# Designing an antibody Fv against a bacterial MarR family transcriptional regulator

Target (residues unprefixed): MREHIGPTPTPALCARFHRASELIGRRWTGAIIFVLLKSRCRFATLRDAIPDITDRMLCERLQELEQEGIVDRTVVPETPVRVEYALTRKGRALAAAVDAIVEWAHKWVEVDAPAAQPAKTRRLRRRA

Starting Fv (heavy chain H:, light chain L:, each numbered sequentially): VH: EVQLQQSGPELVKPGASVKVSCKASGYTSTYHDSYWVKQNHGESLEWIAYIIVQFADIFYNQKFQGKATVTLDKSSSTAFMHLNSLTSEDSAVYYCARLPDLLLFWGQGTLVTVSA VL: QAVVTQESALTTSPGETVTLTCRSSTGAVTEYNSVNWVQEKPDHLFSGLIGVFNLKLPGVPARFSGSLTGDKAVLTITGAQTEDEAIYFCALPYLYTLVFGGGTKLTVL

A model of the two together, with the target as the first chain:
């Protein structure tokens, strides 16, 4: 302990850690970040990759992640217009944390039987 | 659908350099992450570089640092890989690949032959 | 560094179901490892088959499917055809890298 320091700070949970854990721990948020760590995706690709998420919930989470500067929404000028989602640099910086959670989950978390095979290619159907 | 078109085969002398191009077509997005891959004589595959095109961040396999240099032209959706100081060990087929929507698409490959 | 292991060669007959496996030295292969399956036909013709989360690429025949069994990734060809004679690679991404298996040469007789 230094002799001439001011008042000893009260021990407290780091506010930055608390905010980060509340953000990442929100339902679906971790799953969305995990999928986007693999690839830039269209909305339908994200929805189909995350079992049981609804369009409404996915839209709300993506808007929140965009507001937090974690996700970037890009309009690609095509006919018809394509909207894509990707992680920002801030979002991609979560890769190591997500990998650690995945490793821990693989060792310690039990789940029901694996999901059924992925659905057919969705991009062609979206253009119709 | 993504189509990746690579430059044609190269026949070069030891010590020379070569530049392989890879142009994405079929849709106009320039932001998909991509890879460069080497296929050796024994048909084994080895990644060379991973590119976060959105940020122009390039991560090299340490084995290829100093050998390979990747550059990007976002306006033409084209990536280039420069291989320098070529030796016979560099004779291979070189592929580019892109990963849109969780799917990995491949270029047709570029044969590089280093011959005295 | 990770070593990805595949059978070196397999032989099957037209109409048979064949399975190809892909294992990692670093541990079990799970859906979150982003296994990719690639087919190489003669003259170095590479075509993606199975993407992340076992998604099928456009134009890939229905007989191809990806799955996970035990600790490994599996590519299944249900009702193999003579045109399926090829070399099949699996690839596992690890943070900003991509590690390939040695490839399985499939012969259809």

All structures and outcomes here are computed predictions, and none has been tested experimentally.

## Round 1: tyrosine in place of H:Leu99, glutamate in place of L:Ser34

The modelled interface deteriorates sharply, and both mutations are dropped. In the starting design, the backbone of H:Leu99 in CDR-H3 hydrogen-bonds to Ser39, while L:Ser34 in CDR-L1 hydrogen-bonds to Lys38 and packs against it. The variant has no reliable pose. Either larger side chain might crowd this stretch of the target, but their effects cannot be separated.

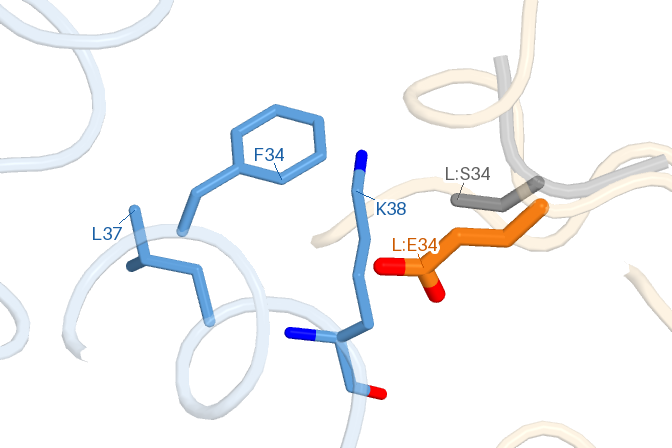
Glutamate in place of L:Ser34, overlaid on the earlier pose with Phe34, Leu37 and Lys38; close-ups show old side chains gray, new ones orange and target residues blue. These views use one predicted model apiece and draw its polar contacts as dashes; the text goes by what most predictions agree on, which may be fewer bonds.

## Round 2: alanine in place of H:Asp101

By the model, this variant is far less likely to bind, so the aspartate stays. H:Asp101 in CDR-H3 hydrogen-bonds to Ser39, Arg40, Arg42 and Thr45, partly through its backbone. With alanine, no dependable pose emerges. A methyl group cannot accept hydrogen bonds, and losing the side-chain links probably unsettles the backbone ones too.

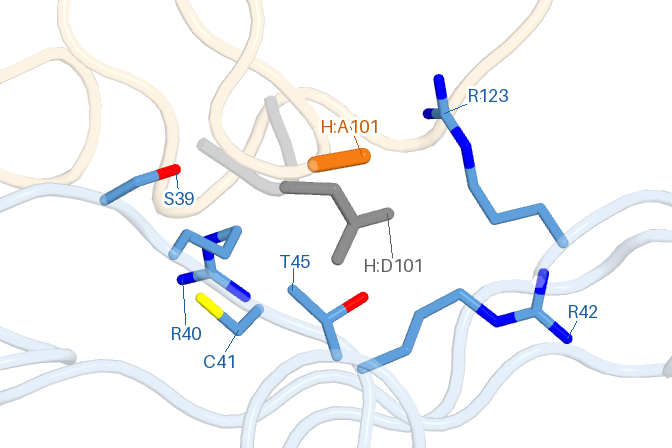
Alanine in place of H:Asp101, overlaid on the earlier pose with Ser39, Arg40, Cys41, Arg42, Thr45 and Arg123.

## Round 3: serine in place of L:Tyr32, aspartate in place of L:Asn54

The pair is expected to hurt badly and is discarded. L:Tyr32 rests against the target's Phe34 and makes a backbone hydrogen bond to Lys38, whereas L:Asn54 has no lasting contact. The variant cannot be placed with confidence. Lost aromatic packing is a possible cause, but so is the new charge in CDR-L2.

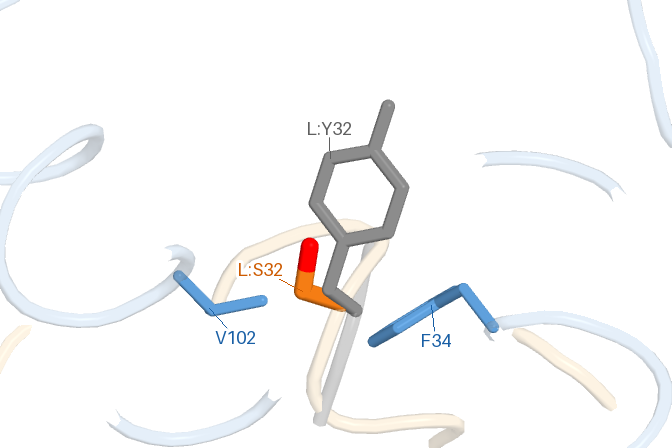
Serine in place of L:Tyr32, overlaid on the earlier pose with Phe34 and Val102.

## Round 4: glutamine in place of H:Asp33, asparagine in place of L:Ala28

The modelled interface deteriorates, and the starting design remains the best so far. H:Asp33 in CDR-H1 forms a salt bridge with Arg92; neutral glutamine only brushes that arginine and the stretch from Leu36 to Arg40. L:Asn28 gains a hydrogen bond and packing with His106, which alanine lacked. The pose shifts, bringing L:Leu95 against Ala95 and taking L:Thr30 off His106. The lost salt bridge may outweigh the gains.

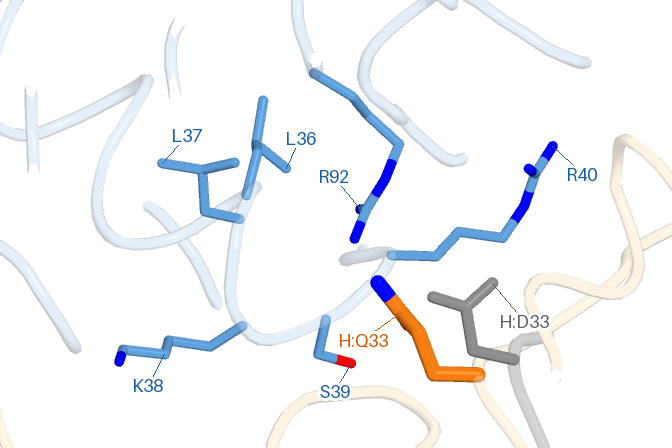
Glutamine in place of H:Asp33, with Leu36 through Arg40 and Arg92.

## Round 5: aspartate in place of H:Tyr31, phenylalanine in place of L:Leu57

The modelled interface improves, and both mutations enter the best design so far. Where H:Tyr31 in CDR-H1 simply lay against Arg40, aspartate forms a salt bridge with it. Neither residue at L:57 touches the target steadily. The charge pairing is the likelier explanation, though it is not tested alone.

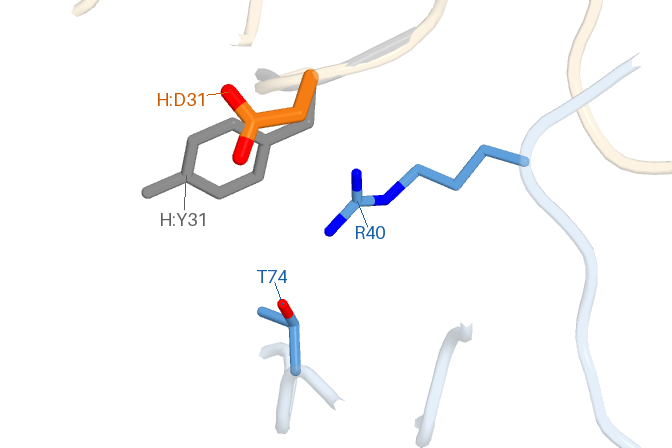
Aspartate in place of H:Tyr31, with Arg40 and Thr74.

## Round 6: aspartate in place of L:Tyr32

The modelled interface holds about level, so tyrosine is retained. Its ring packs against Phe34 and Val102. Aspartate keeps the Phe34 contact and exchanges Val102 for packing and a salt bridge with Lys38, while H:His32 loses a hydrogen bond to Glu84. The gains seem to offset the losses, so a ring is not essential here.

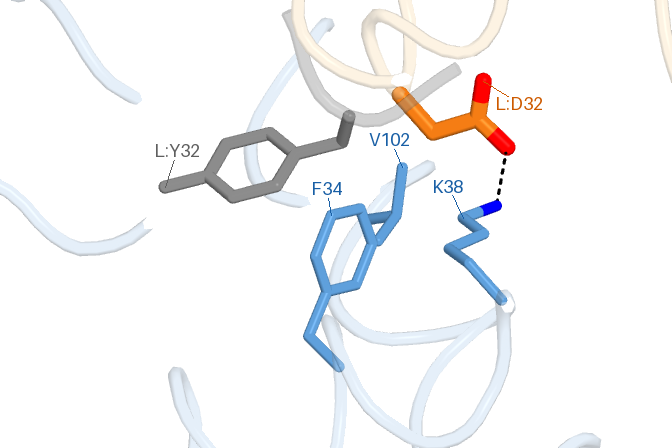
Aspartate in place of L:Tyr32, with Phe34, Lys38 and Val102.

## Round 7: isoleucine in place of L:Ala28

The mutation is expected to make little difference and is not kept. Neither side chain at this CDR-L1 position makes steady contact with the target, so the extra hydrophobic bulk apparently has nothing to pack against.

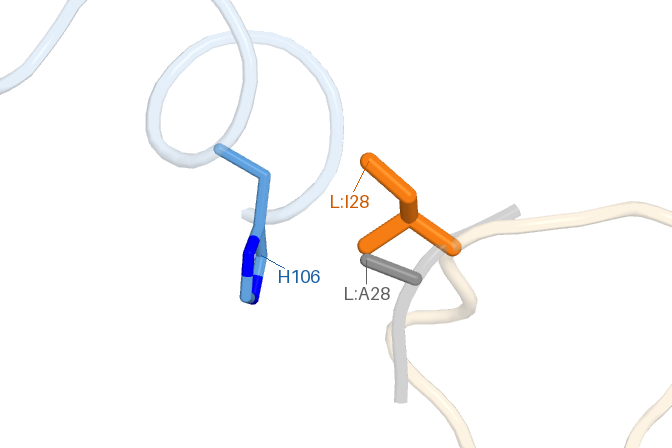
Isoleucine in place of L:Ala28, with His106.

## Round 8: arginine in place of L:Leu55

This variant is more likely to bind, by the model, and becomes the best design so far. Leucine at this CDR-L2 position has no stable contact, while arginine just grazes Thr45 and Asp48. Elsewhere, H:Thr28 gains packing against Glu78 and H:Tyr50 loses a hydrogen bond to Arg92. Attraction to the acidic Asp48 may contribute, but such faint contacts do not fully explain the gain.

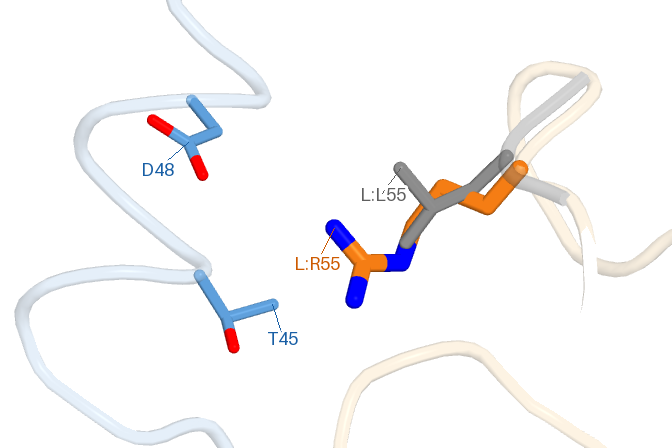
Arginine in place of L:Leu55, with Thr45 and Asp48.

## Round 9: threonine in place of H:Leu99, asparagine in place of L:Arg55

These mutations are expected to hurt, and neither is adopted. Threonine loses leucine's backbone hydrogen bond to Ser39 and only skims Lys38, Ser39 and Arg40. Asparagine gives up arginine's light touch on Thr45 and Asp48. H:Gln54 also loses a hydrogen bond to Asp72, and H:Leu102 its packing against Ser39. Either mutation could be responsible.

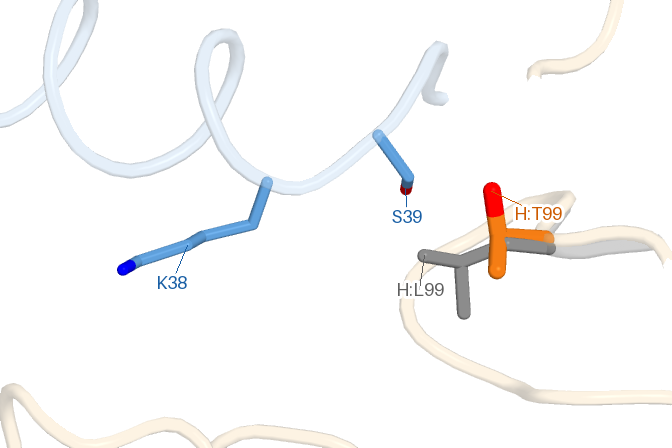
Threonine in place of H:Leu99, with Lys38 and Ser39.

## Round 10: glycine in place of H:Ser29, phenylalanine in place of H:Leu102

The modelled interface deteriorates greatly, and both are set aside. Glycine removes serine's faint contact with Arg82 and Glu84. H:Leu102 in CDR-H3 nestles against Val35, Ser39, Cys41 and Thr45. Phenylalanine keeps the backbone hydrogen bond to Ser39 but trades Cys41 for Lys38 and Ala49. H:Asp101 picks up Cys41, and L:Ser34 stops packing against Lys38. The ring may fit poorly, or glycine may loosen CDR-H1; the contacts alone do not explain so large a drop.

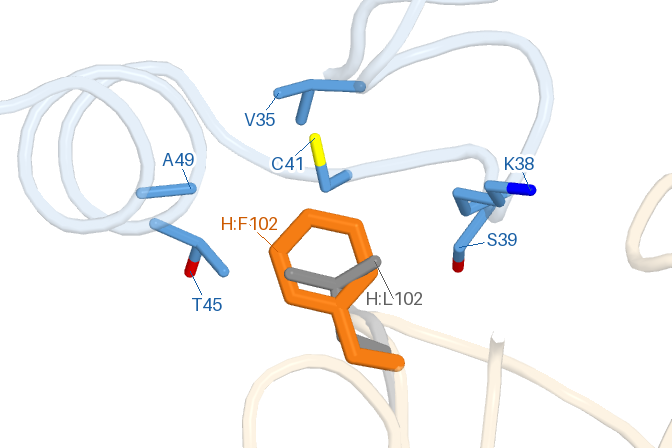
Phenylalanine in place of H:Leu102, with Val35, Lys38, Ser39, Cys41, Thr45 and Ala49.

## Round 11: asparagine in place of H:Asp101

The model rates this variant less likely to bind, and aspartate is kept. In the best design so far, H:Asp101 also forms a salt bridge with Arg42. Asparagine preserves the hydrogen bonds but loses that bridge and the packing against Arg42. H:Leu99 gains packing on Ser39, while H:Tyr27 leaves Arg82. Since the two side chains have nearly the same shape, the charge itself appears to matter.

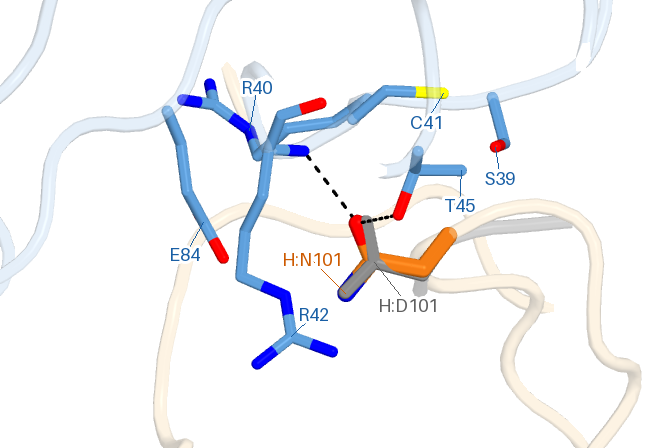
Asparagine in place of H:Asp101, with Ser39, Arg40, Cys41, Arg42, Thr45 and Glu84.

## Round 12: tyrosine in place of H:Phe55, tyrosine in place of L:Thr30

The modelled interface is essentially unchanged, so neither carries forward. H:Phe55 in CDR-H2 lies against Thr88, Arg89 and Arg92; tyrosine loses Arg92 but hydrogen-bonds to the Arg89 backbone. L:Tyr30 keeps threonine's contact with His106 and adds Val102. H:Gln54 gains a hydrogen bond to Arg40, while L:Tyr32 comes off Phe34. These exchanges seem to cancel out.

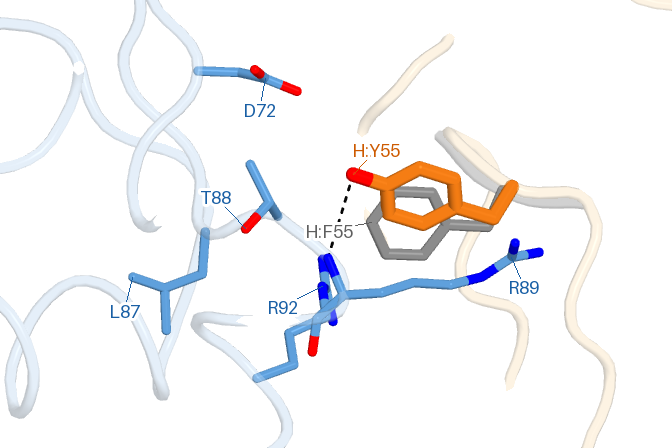
Tyrosine in place of H:Phe55, with Asp72, Leu87, Thr88, Arg89 and Arg92.

## Round 13: valine in place of H:Asp101

Valine is expected to hurt severely and is rejected. The model finds no convincing pose. Although close to aspartate in size, valine is branched and nonpolar, so it can supply neither the Arg42 salt bridge nor side-chain hydrogen bonds.

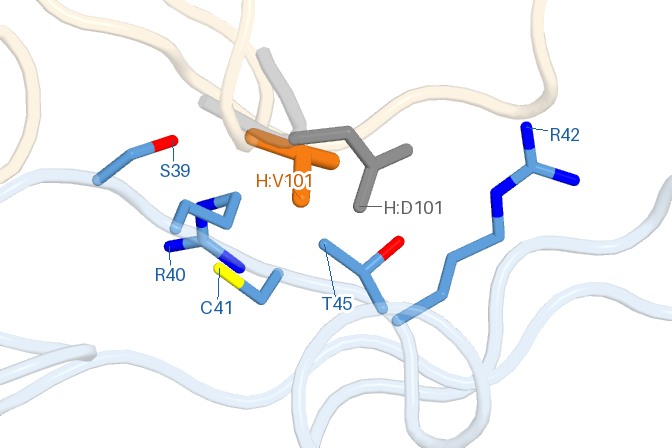
Valine in place of H:Asp101, overlaid on the earlier pose with Ser39, Arg40, Cys41, Arg42 and Thr45.

## Round 14: alanine in place of H:Asp101

On the current background, alanine again leaves the design far less likely to bind, by the model, and is dropped. No reliable pose forms. The mutations kept since round 2 do not appear to compensate for aspartate's polar links around Arg42 and Thr45.

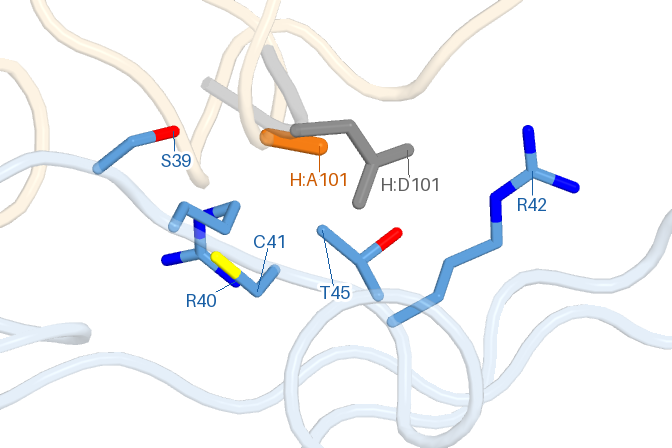
Alanine in place of H:Asp101, overlaid on the earlier pose with Ser39, Arg40, Cys41, Arg42 and Thr45.

## Round 15: asparagine in place of H:Leu99, methionine in place of H:Asp101

The modelled interface deteriorates drastically, and the best design so far stands. Both original residues hydrogen-bond to Ser39 through their backbones, and the variant has no trustworthy pose. Methionine's failure to replace aspartate's polar links would fit the alanine and valine results, though H:Asn99 may contribute.

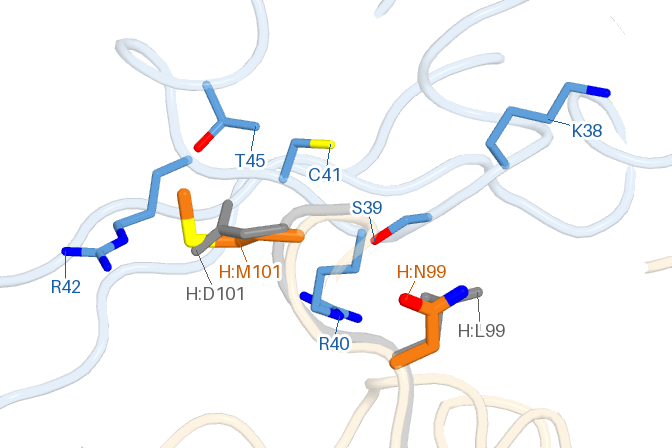
Asparagine in place of H:Leu99 and methionine in place of H:Asp101, overlaid on the earlier pose with Lys38 through Arg42 and Thr45.

## Round 16: tyrosine in place of H:Asp33, tyrosine in place of H:Phe55

Together these are expected to hurt a great deal, and neither is kept. H:Tyr33 packs against Lys38, Ser39 and Arg92 but forfeits the Arg92 salt bridge. H:Tyr55 retains phenylalanine's packing and adds a backbone hydrogen bond to Arg89, while H:Thr28 loses its packing against Glu78. Because H:Tyr55 was tolerated in round 12, suspicion falls on replacing H:Asp33, as in round 4.

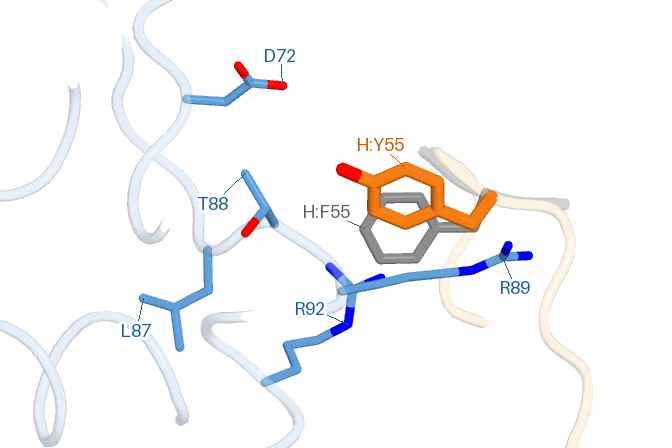
Tyrosine in place of H:Phe55, with Asp72, Leu87, Thr88, Arg89 and Arg92.

## Round 17: threonine in place of H:Tyr27, glutamate in place of H:Pro100

The modelled interface improves, and both mutations are kept. H:Tyr27 packed against Arg82, whereas threonine hydrogen-bonds to both Arg82 and Glu78. H:Pro100 only grazed Ser39 and Arg40; glutamate forms a salt bridge with Arg82, though it sits near the like-charged Glu84. H:Ser29 gains packing against Val76 and a hydrogen bond to Glu84, while H:Leu99 loses its bond to Ser39. The new polar network plausibly explains the gain, but neither mutation can be credited alone.

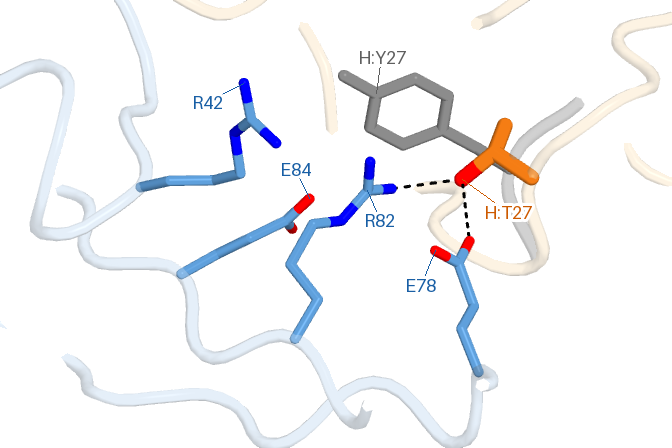
Threonine in place of H:Tyr27, with Arg42, Glu78, Arg82 and Glu84.

## The final design

The best design overall comes from round 17 and carries H:Thr27, H:Asp31, H:Glu100, L:Arg55 and L:Phe57. Its predicted interface is confident, and by the model it is far more likely to bind than the starting Fv.

Final sequence: VH: EVQLQQSGPELVKPGASVKVSCKASGTTSTDHDSYWVKQNHGESLEWIAYIIVQFADIFYNQKFQGKATVTLDKSSSTAFMHLNSLTSEDSAVYYCARLEDLLLFWGQGTLVTVSA VL: QAVVTQESALTTSPGETVTLTCRSSTGAVTEYNSVNWVQEKPDHLFSGLIGVFNRKFPGVPARFSGSLTGDKAVLTITGAQTEDEAIYFCALPYLYTLVFGGGTKLTVL

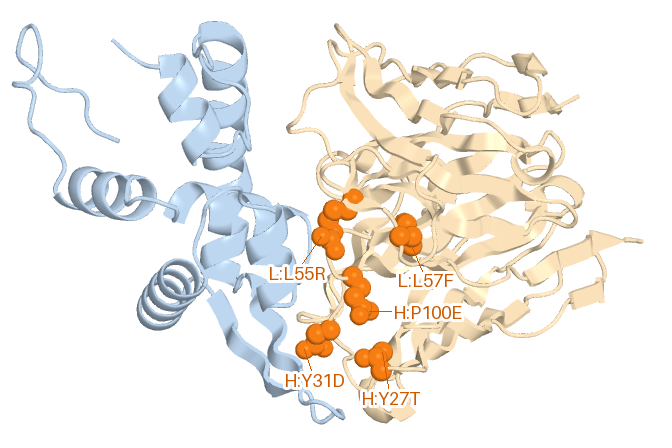
The final complex, with the target pale blue, the binder pale orange and side chains that differ from the start as orange spheres.

## What this target wants from a binder

The predictions favor acidic side chains facing the target's arginines. The clearest case is H:Asp101, which pairs with Arg42 and hydrogen-bonds along the Ser39 to Arg42 loop and to Thr45. H:Asp33 pairs with Arg92, H:Asp57 with Arg89 and H:Glu100 with Arg82. H:Asp31 meets Arg40, though in the final model through a backbone hydrogen bond. Small polar residues at H:27 to H:29 suit Glu78, Arg82 and Glu84.

Hydrophobic packing completes the modelled interface: H:Leu102 against Val35, Cys41 and Thr45, L:Phe53 against Phe34, Val35 and Ala49, and an aromatic ring at H:55 against Thr88 and Arg89. L:Ser34 hydrogen-bonds to Lys38, L:32 accepts tyrosine or aspartate, and arginine is favored over leucine at L:55, near Asp48.

The predictions argue most strongly against nonpolar residues at H:101, where even asparagine falls short. Replacing H:Asp33, H:Leu99 or H:Leu102 also looks risky, although that evidence comes only from paired mutations. Extra packing is not expected to make up for a lost salt bridge to Arg42 or Arg92.